The target is a bacterial toxin 50 domain-containing protein.

Target sequence: MAPGFPEALSARQSADEAIEAVQAADKAPDTTDATRGFFTPKIEEGKQGKHIPGHNNFMPGKSEFTHPDPQHLVDNFAGTGQPANNVPRGQPGFKERVDFGQIIGNYVDPSTGEKLPTTKGIIHYSKAGVHIVPARP

Starting nanobody, numbered sequentially along the chain: EVQLLESGGGLVQPGGSLRLSCAASGRTLSNSEMAWFRQAPGKERELVSEIEDDGDTEYADSVKGRFTISRDNSKNTLYLQMNSLKPEDTAVYYCNAFVVVGYGDEFYWGQGTLVTVSS

All structures and outcomes here are computed, with each verdict resting on a predicted interface and none on an experiment.

Round 1 makes G104L in CDR3 of the starting nanobody, the first template. Gly104 has no steady target contact. The change is predicted to be harmless, and the template stays. Leucine finds no partner either, which probably explains the indifference.

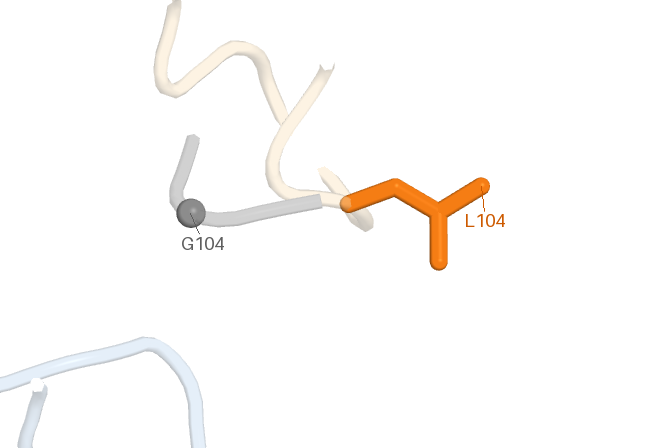
G104L, with the old residue in gray overlaid on the new in orange; target residues, blue in close-ups, are too distant to appear. Throughout, dashed lines are the polar contacts of just the one model drawn; some don't hold up in repeat predictions, and the text doesn't count them.

Round 2 tries Y103F, where the binder's tyrosine grazes target Tyr107 and Arg136. The modelled interaction is about as strong as before, so Tyr103 remains. Phenylalanine still brushes Arg136, suggesting that the hydroxyl adds little.

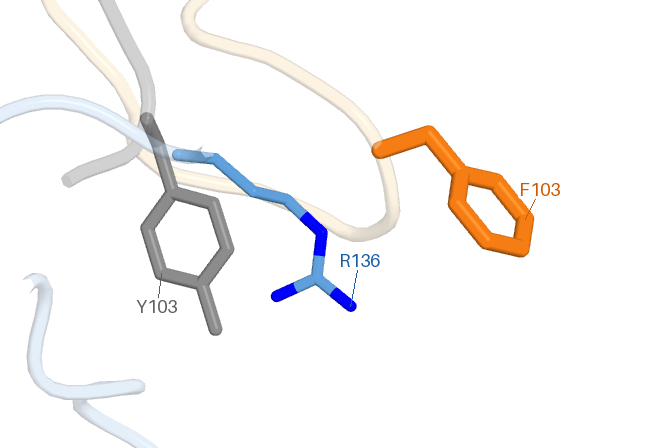
Y103F near target Arg136, with the old binder overlaid on the new pose.

Round 3 tests F98Y in CDR3. Phe98 rests against target Ala84, Lys95 and His124. The two designs are level by the score, and the template is unchanged. In a shifted pose, tyrosine meets target Lys95, Ile122 and His124, while binder Asn31 reaches target Pro110. Either ring seems to suit this patch.

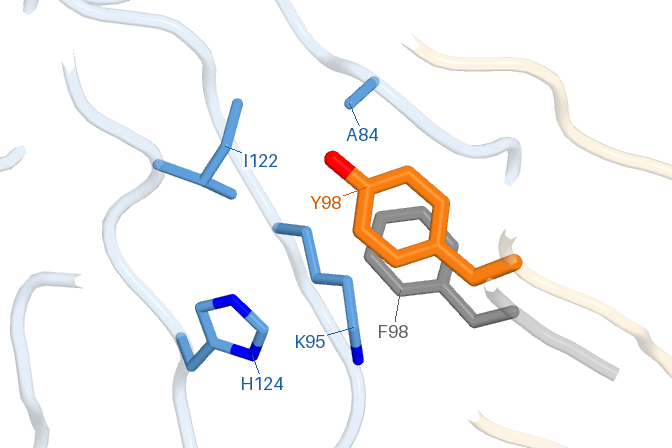
F98Y among target Ala84, Lys95, Ile122 and His124.

Round 4 combines D54L+D56P+E58D+D105G. All four original residues form salt bridges to the target: Asp54 and Asp56 with Lys50, Glu58 with Lys47, and Asp105 with Arg97. The variant is less likely to bind, by the model, and is dropped. It has no reliable pose. Removing three acids that face positive charges is a plausible cause, though no single change can be blamed.

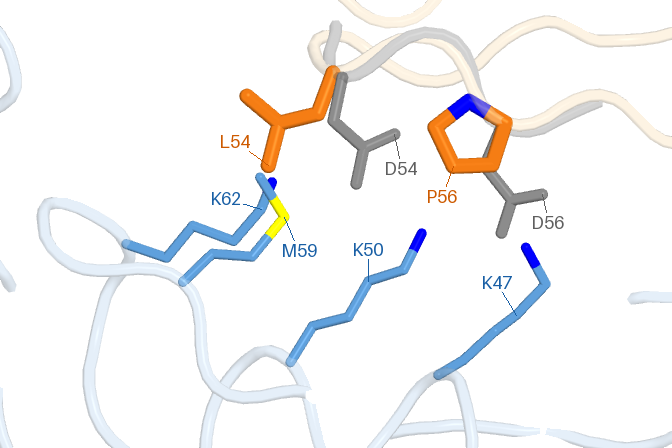
D54L+D56P laid onto the earlier pose, with target Lys47, Lys50, Met59 and Lys62.

Round 5 makes F107D in CDR3, where Phe107 lies against target Asn85. The modelled interaction gets much stronger, and this becomes the template. Asp107 keeps the Asn85 contact and hydrogen-bonds to the backbone of target Asn86. The pose shifts, bringing binder Phe98 onto Asn85 and binder Trp109 onto target Val87. A small hydrogen-bond acceptor probably lets this edge seat more closely.

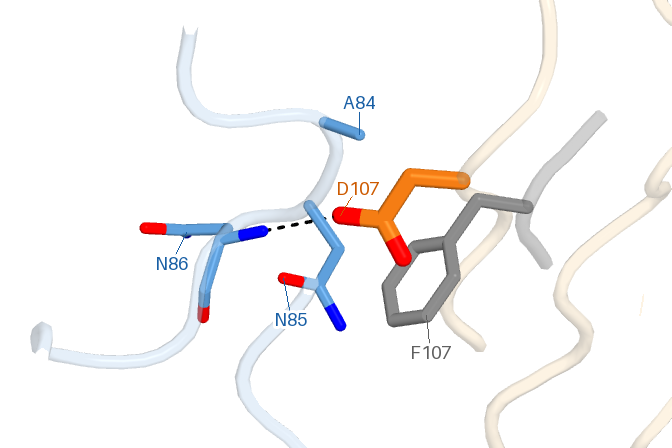
F107D beside target Ala84, Asn85 and Asn86.

Round 6 introduces E33Y in CDR1. Glu33 forms a salt bridge with target Lys95. The change is predicted to be helpful and is carried forward. Tyr33 leans on target His124 and hydrogen-bonds to His131, while binder Asp56 gains a bridge to target Lys47. A ring with a polar tip apparently offers more here than the charge pair.

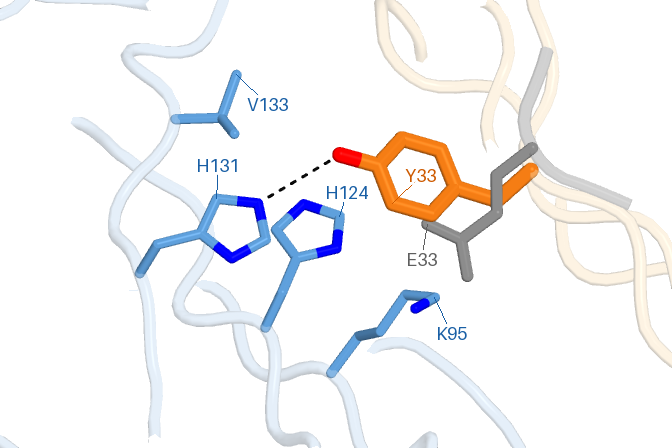
E33Y with target Lys95, His124, His131 and Val133.

Round 7 tries F98D. Phe98 now touches target Ala84, Asn85, Lys95, Ile122 and His124. The variant is expected to be a much weaker binder, so phenylalanine stays. Asp98 holds only Lys95, forming a salt bridge, and binder Asp56 loses its bridge to target Lys47. One ion pair seems unable to replace the ring's broad packing.

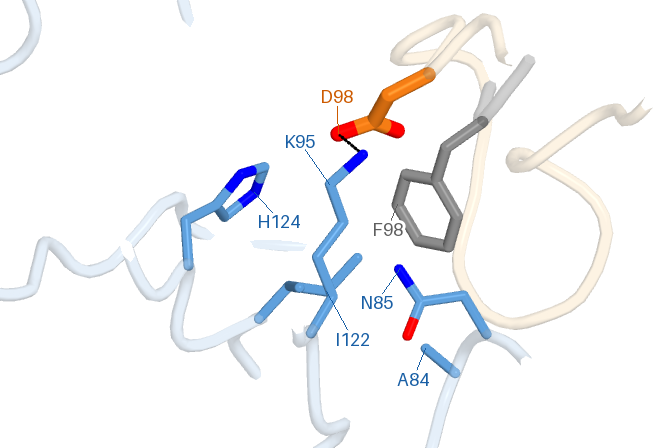
F98D among target Ala84, Asn85, Lys95, Ile122 and His124.

Round 8 tests Y103E, at a tyrosine that only skims target Arg136. The predicted effect is neutral, and the template stands. Glu103 makes no lasting contact, so an acid here apparently fails to engage the nearby arginines.

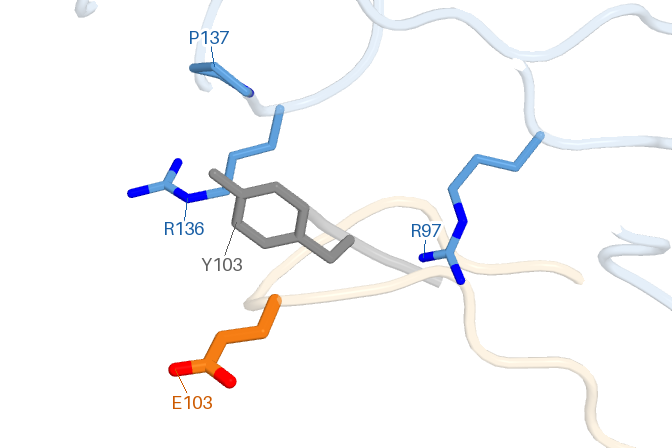
Y103E near target Arg97, Arg136 and Pro137.

Round 9 applies Y33K+D54N+D56N+G104F. On the target, Tyr33 engages His124 and His131, Asp54 bridges Lys50 and Lys62, Asp56 bridges Lys47 and Lys50, and Gly104 brushes Arg97. The result is far inferior by the score and is discarded. The model cannot place it with confidence. Losing two acids and adding a lysine likely suits this basic surface poorly, but the effects cannot be separated.

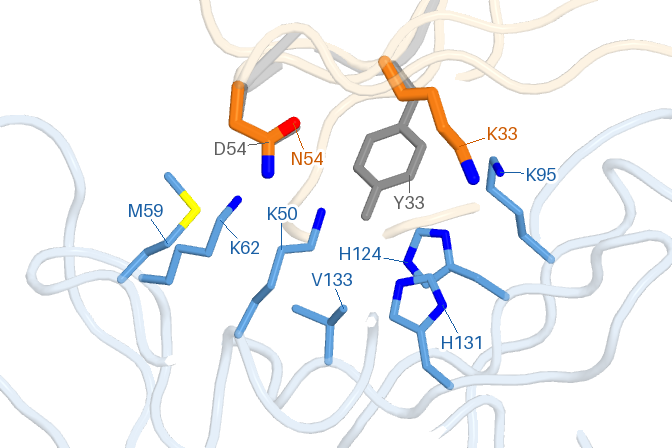
Y33K+D54N laid onto the earlier pose, with target residues including Lys50, Lys62, His124 and His131.

Round 10 makes E58W in CDR2. Glu58 sits against target Ser126, close to the like charge of target Glu44. The modelled interaction gets weaker, and the template holds. Tryptophan only grazes target Pro92 and Lys127, although binder Val101 gains a backbone hydrogen bond to target Tyr107. The bulky ring may find nowhere to settle.

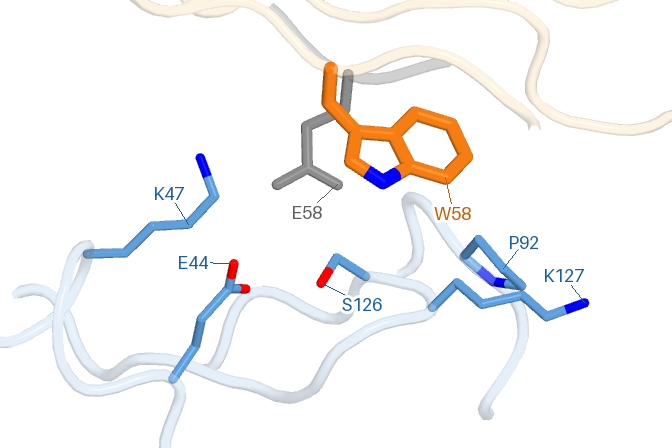
E58W with target Glu44, Lys47, Pro92, Ser126 and Lys127.

Round 11 combines E58D+V100E+Y103G+G104E. Glu58 still lies by target Ser126 and Glu44, Val100 has no steady partner, and Tyr103 and Gly104 skim target Arg136 and Arg97, respectively. This design is more likely to bind, by the model, and becomes the template. Glu100 bridges target Arg97, rests on Ala135 and hydrogen-bonds to the Arg136 backbone. The other three new residues touch little or nothing, and binder Asp61 loses its bridge to target Lys127. Glu100 looks the likeliest contributor, but it is not tested alone.

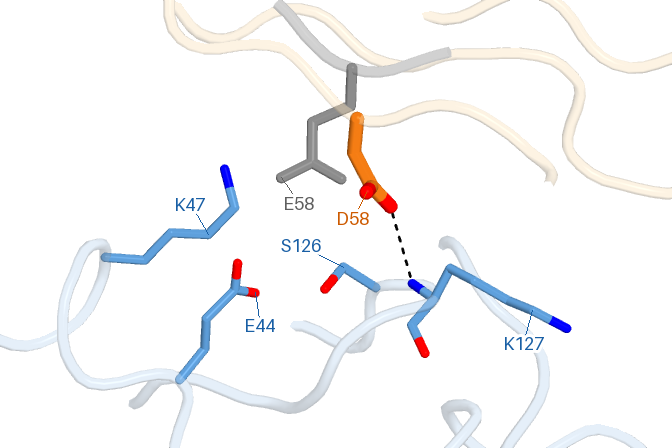
E58D with target Glu44, Lys47, Ser126 and Lys127.

Round 12 applies Y33E+D58E+E100V+D107F, restoring four starting residues. In the template, Tyr33 meets target Lys95 and both histidines, Asp58 grazes Ser126, Glu100 holds Arg97, Ala135 and Arg136, and Asp107 holds Asn85 and Asn86. The set is predicted to be very harmful and is not kept. Glu33 and Glu58 bridge target Lys95 and Lys47, and Phe107 finds packing, but Val100 makes little contact. The hydrogen bonds from positions 33, 100 and 107 vanish, along with bridges from binder Asp54, Asp56 and Glu100, which probably outweighs the gains.

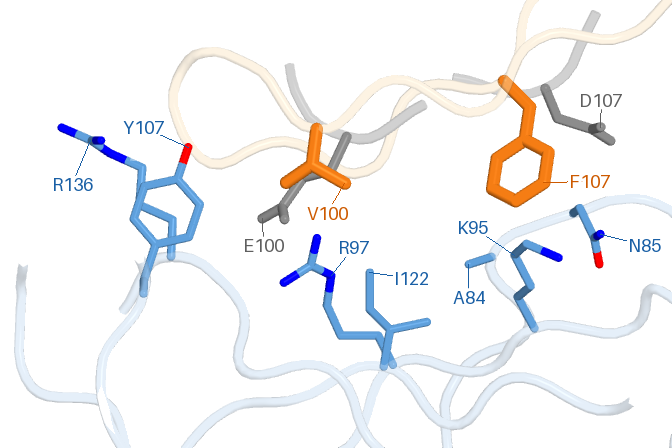
D107F+E100V with target residues including Asn85, Lys95, Arg97 and Arg136.

Round 13 tries D54G+T57S+F98G+G102P. Asp54 bridges target Lys50 and Lys62, Phe98 covers the patch around target Ile122, and Thr57 and Gly102 brush target Lys47 and Arg136. A much weaker binder is expected, and the template stays. Gly98 and Ser57 have no steady contacts, and Gly54 and Pro102 only faint ones. The pose shifts, and binder Glu52 trades target Lys47 and Lys50 for Lys62. Losing the ring probably contributes, as in round 7.

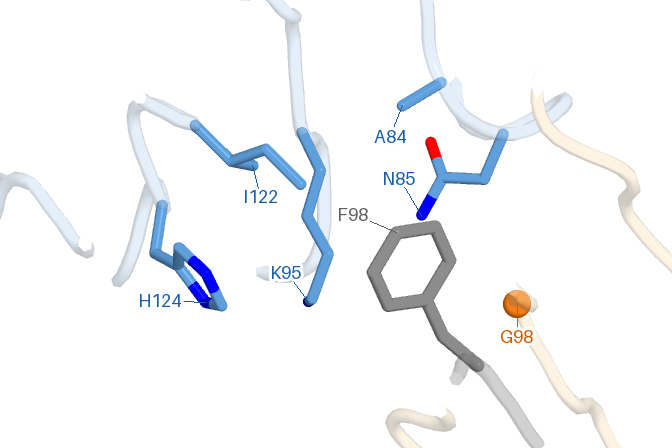
F98G among target Ala84, Asn85, Lys95, Ile122 and His124.

Round 14 makes Y33S+E50D+D53R+T57D. Tyr33 contacts target Lys95 and the histidines, Glu50 and Asp53 bridge target Lys95 and Lys62, and Thr57 skims Lys47. The modelled interaction gets far weaker, so none is adopted. Arg53 lies against target Pro110, but the other three lose steady contact. Binder Glu52 and Asp54 also lose bridges, suggesting a wider disturbance of the acidic CDR2.

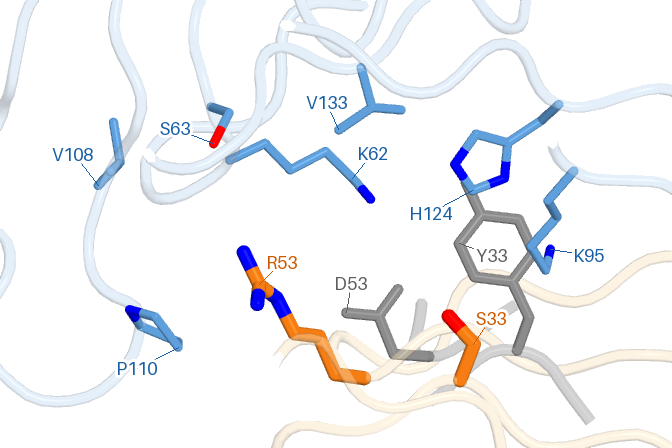
Y33S+D53R with target residues including Lys62, Lys95, Pro110 and His124.

Round 15 tests N31R+D53G+D56N+G103A. Asn31 grazes target Pro110, Asp53 bridges Lys62, Asp56 bridges Lys47 and Lys50, and Gly103 brushes Arg97 and Arg136. By the model, the variant is much less likely to bind, and it is set aside. Arg31 packs against Pro110 and hydrogen-bonds to its backbone, while Ala103 behaves like the glycine. Gly53 and Asn56 cannot form the salt bridges, which is probably the larger effect.

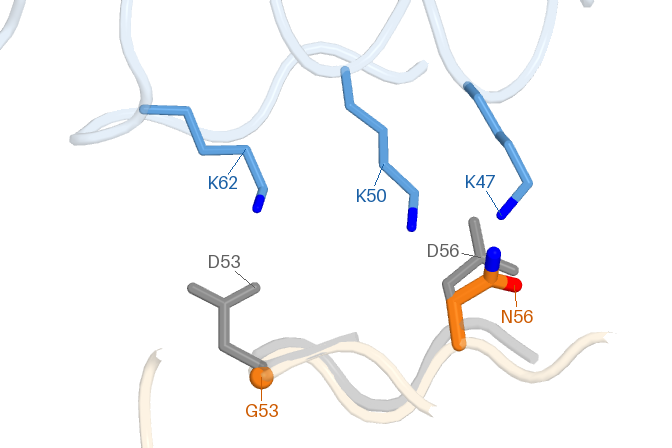
D56N+D53G with target Lys47, Lys50 and Lys62.

Round 16 makes Y33L alone. Tyr33 packs against target Lys95 and His124 and hydrogen-bonds to His131. Leucine is inferior by the score, so tyrosine remains. Leu33 only brushes Lys95 and His124, and binder Asp54 lets go of target Lys62. Hydrophobicity alone seems insufficient without tyrosine's reach and hydroxyl.

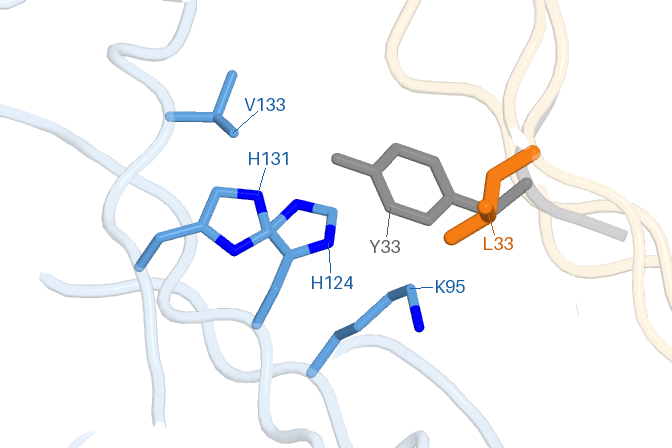
Y33L with target Lys95, His124, His131 and Val133.

Round 17 tries D58H, where Asp58 lightly touches target Ser126. The change is predicted to be harmful and is dropped. His58 presses on target Lys47, and binder Asp61 regains target Lys127. However, binder Asp56 loses its Lys47 bridge, Tyr33 its hydrogen bond, and Phe98 its contact with target His124. As with tryptophan, a ring may fit here less well than an acid.

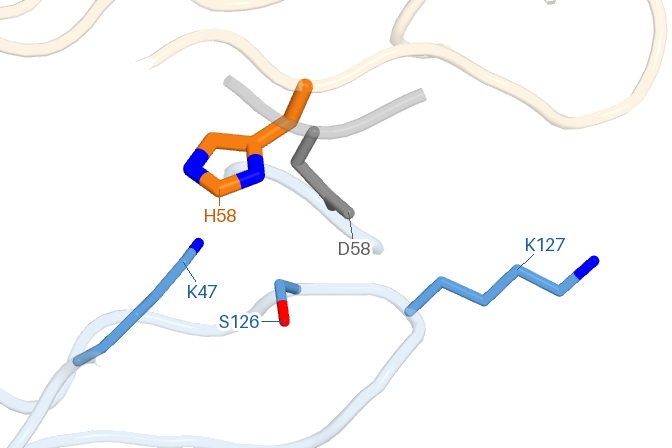
D58H with target Lys47, Ser126 and Lys127.

Round 18 introduces G102N at a glycine that skims target Arg136. The modelled interaction is essentially unchanged, and the template stays. Asparagine makes the same faint contact, consistent with a peripheral position.

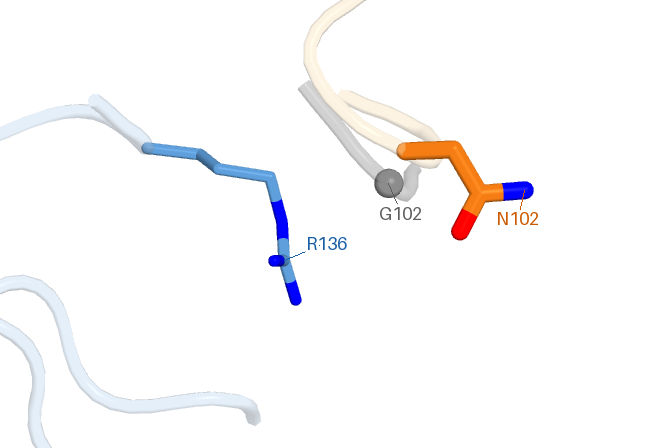
G102N near target Arg136.

The best design overall is the round 11 template, carrying E33Y+E58D+V100E+Y103G+G104E+F107D. It has a confidently predicted interface and is expected to be a much stronger binder than the start.

Final sequence: EVQLLESGGGLVQPGGSLRLSCAASGRTLSNSYMAWFRQAPGKERELVSEIEDDGDTDYADSVKGRFTISRDNSKNTLYLQMNSLKPEDTAVYYCNAFVEVGGEDEDYWGQGTLVTVSS

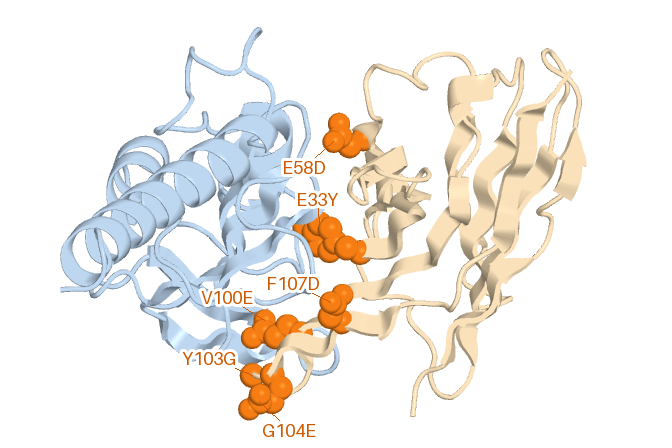
The whole final complex, with the target pale blue, the binder pale orange and side chains that differ from the start as orange spheres.

Against this target, the predictions favor an acidic binder with two aromatic anchors. In CDR2, Glu52, Asp53, Asp54 and Asp56 face target Lys47, Lys50 and Lys62, while Glu50 pairs with target Lys95. In CDR3, Glu100 and Asp105 share target Arg97. Support for these acids comes from contacts and grouped changes, so their individual worth is uncertain. Single changes favor tyrosine at binder position 33, against target His124 and His131, phenylalanine or tyrosine at 98, and aspartate at 107, by the backbone of target Asn86. Framework Phe37, Leu47 and Trp109 add packing around target Val87 and Pro92.

Binder positions 102 to 104 tolerate the single changes tried but gain nothing from them. The predictions disfavor removing the ring at 33 or 98, placing a bulky ring at 58, and stripping acids from CDR2. Even on this positively charged surface, a salt bridge to target Lys95 is a poor substitute for either aromatic anchor.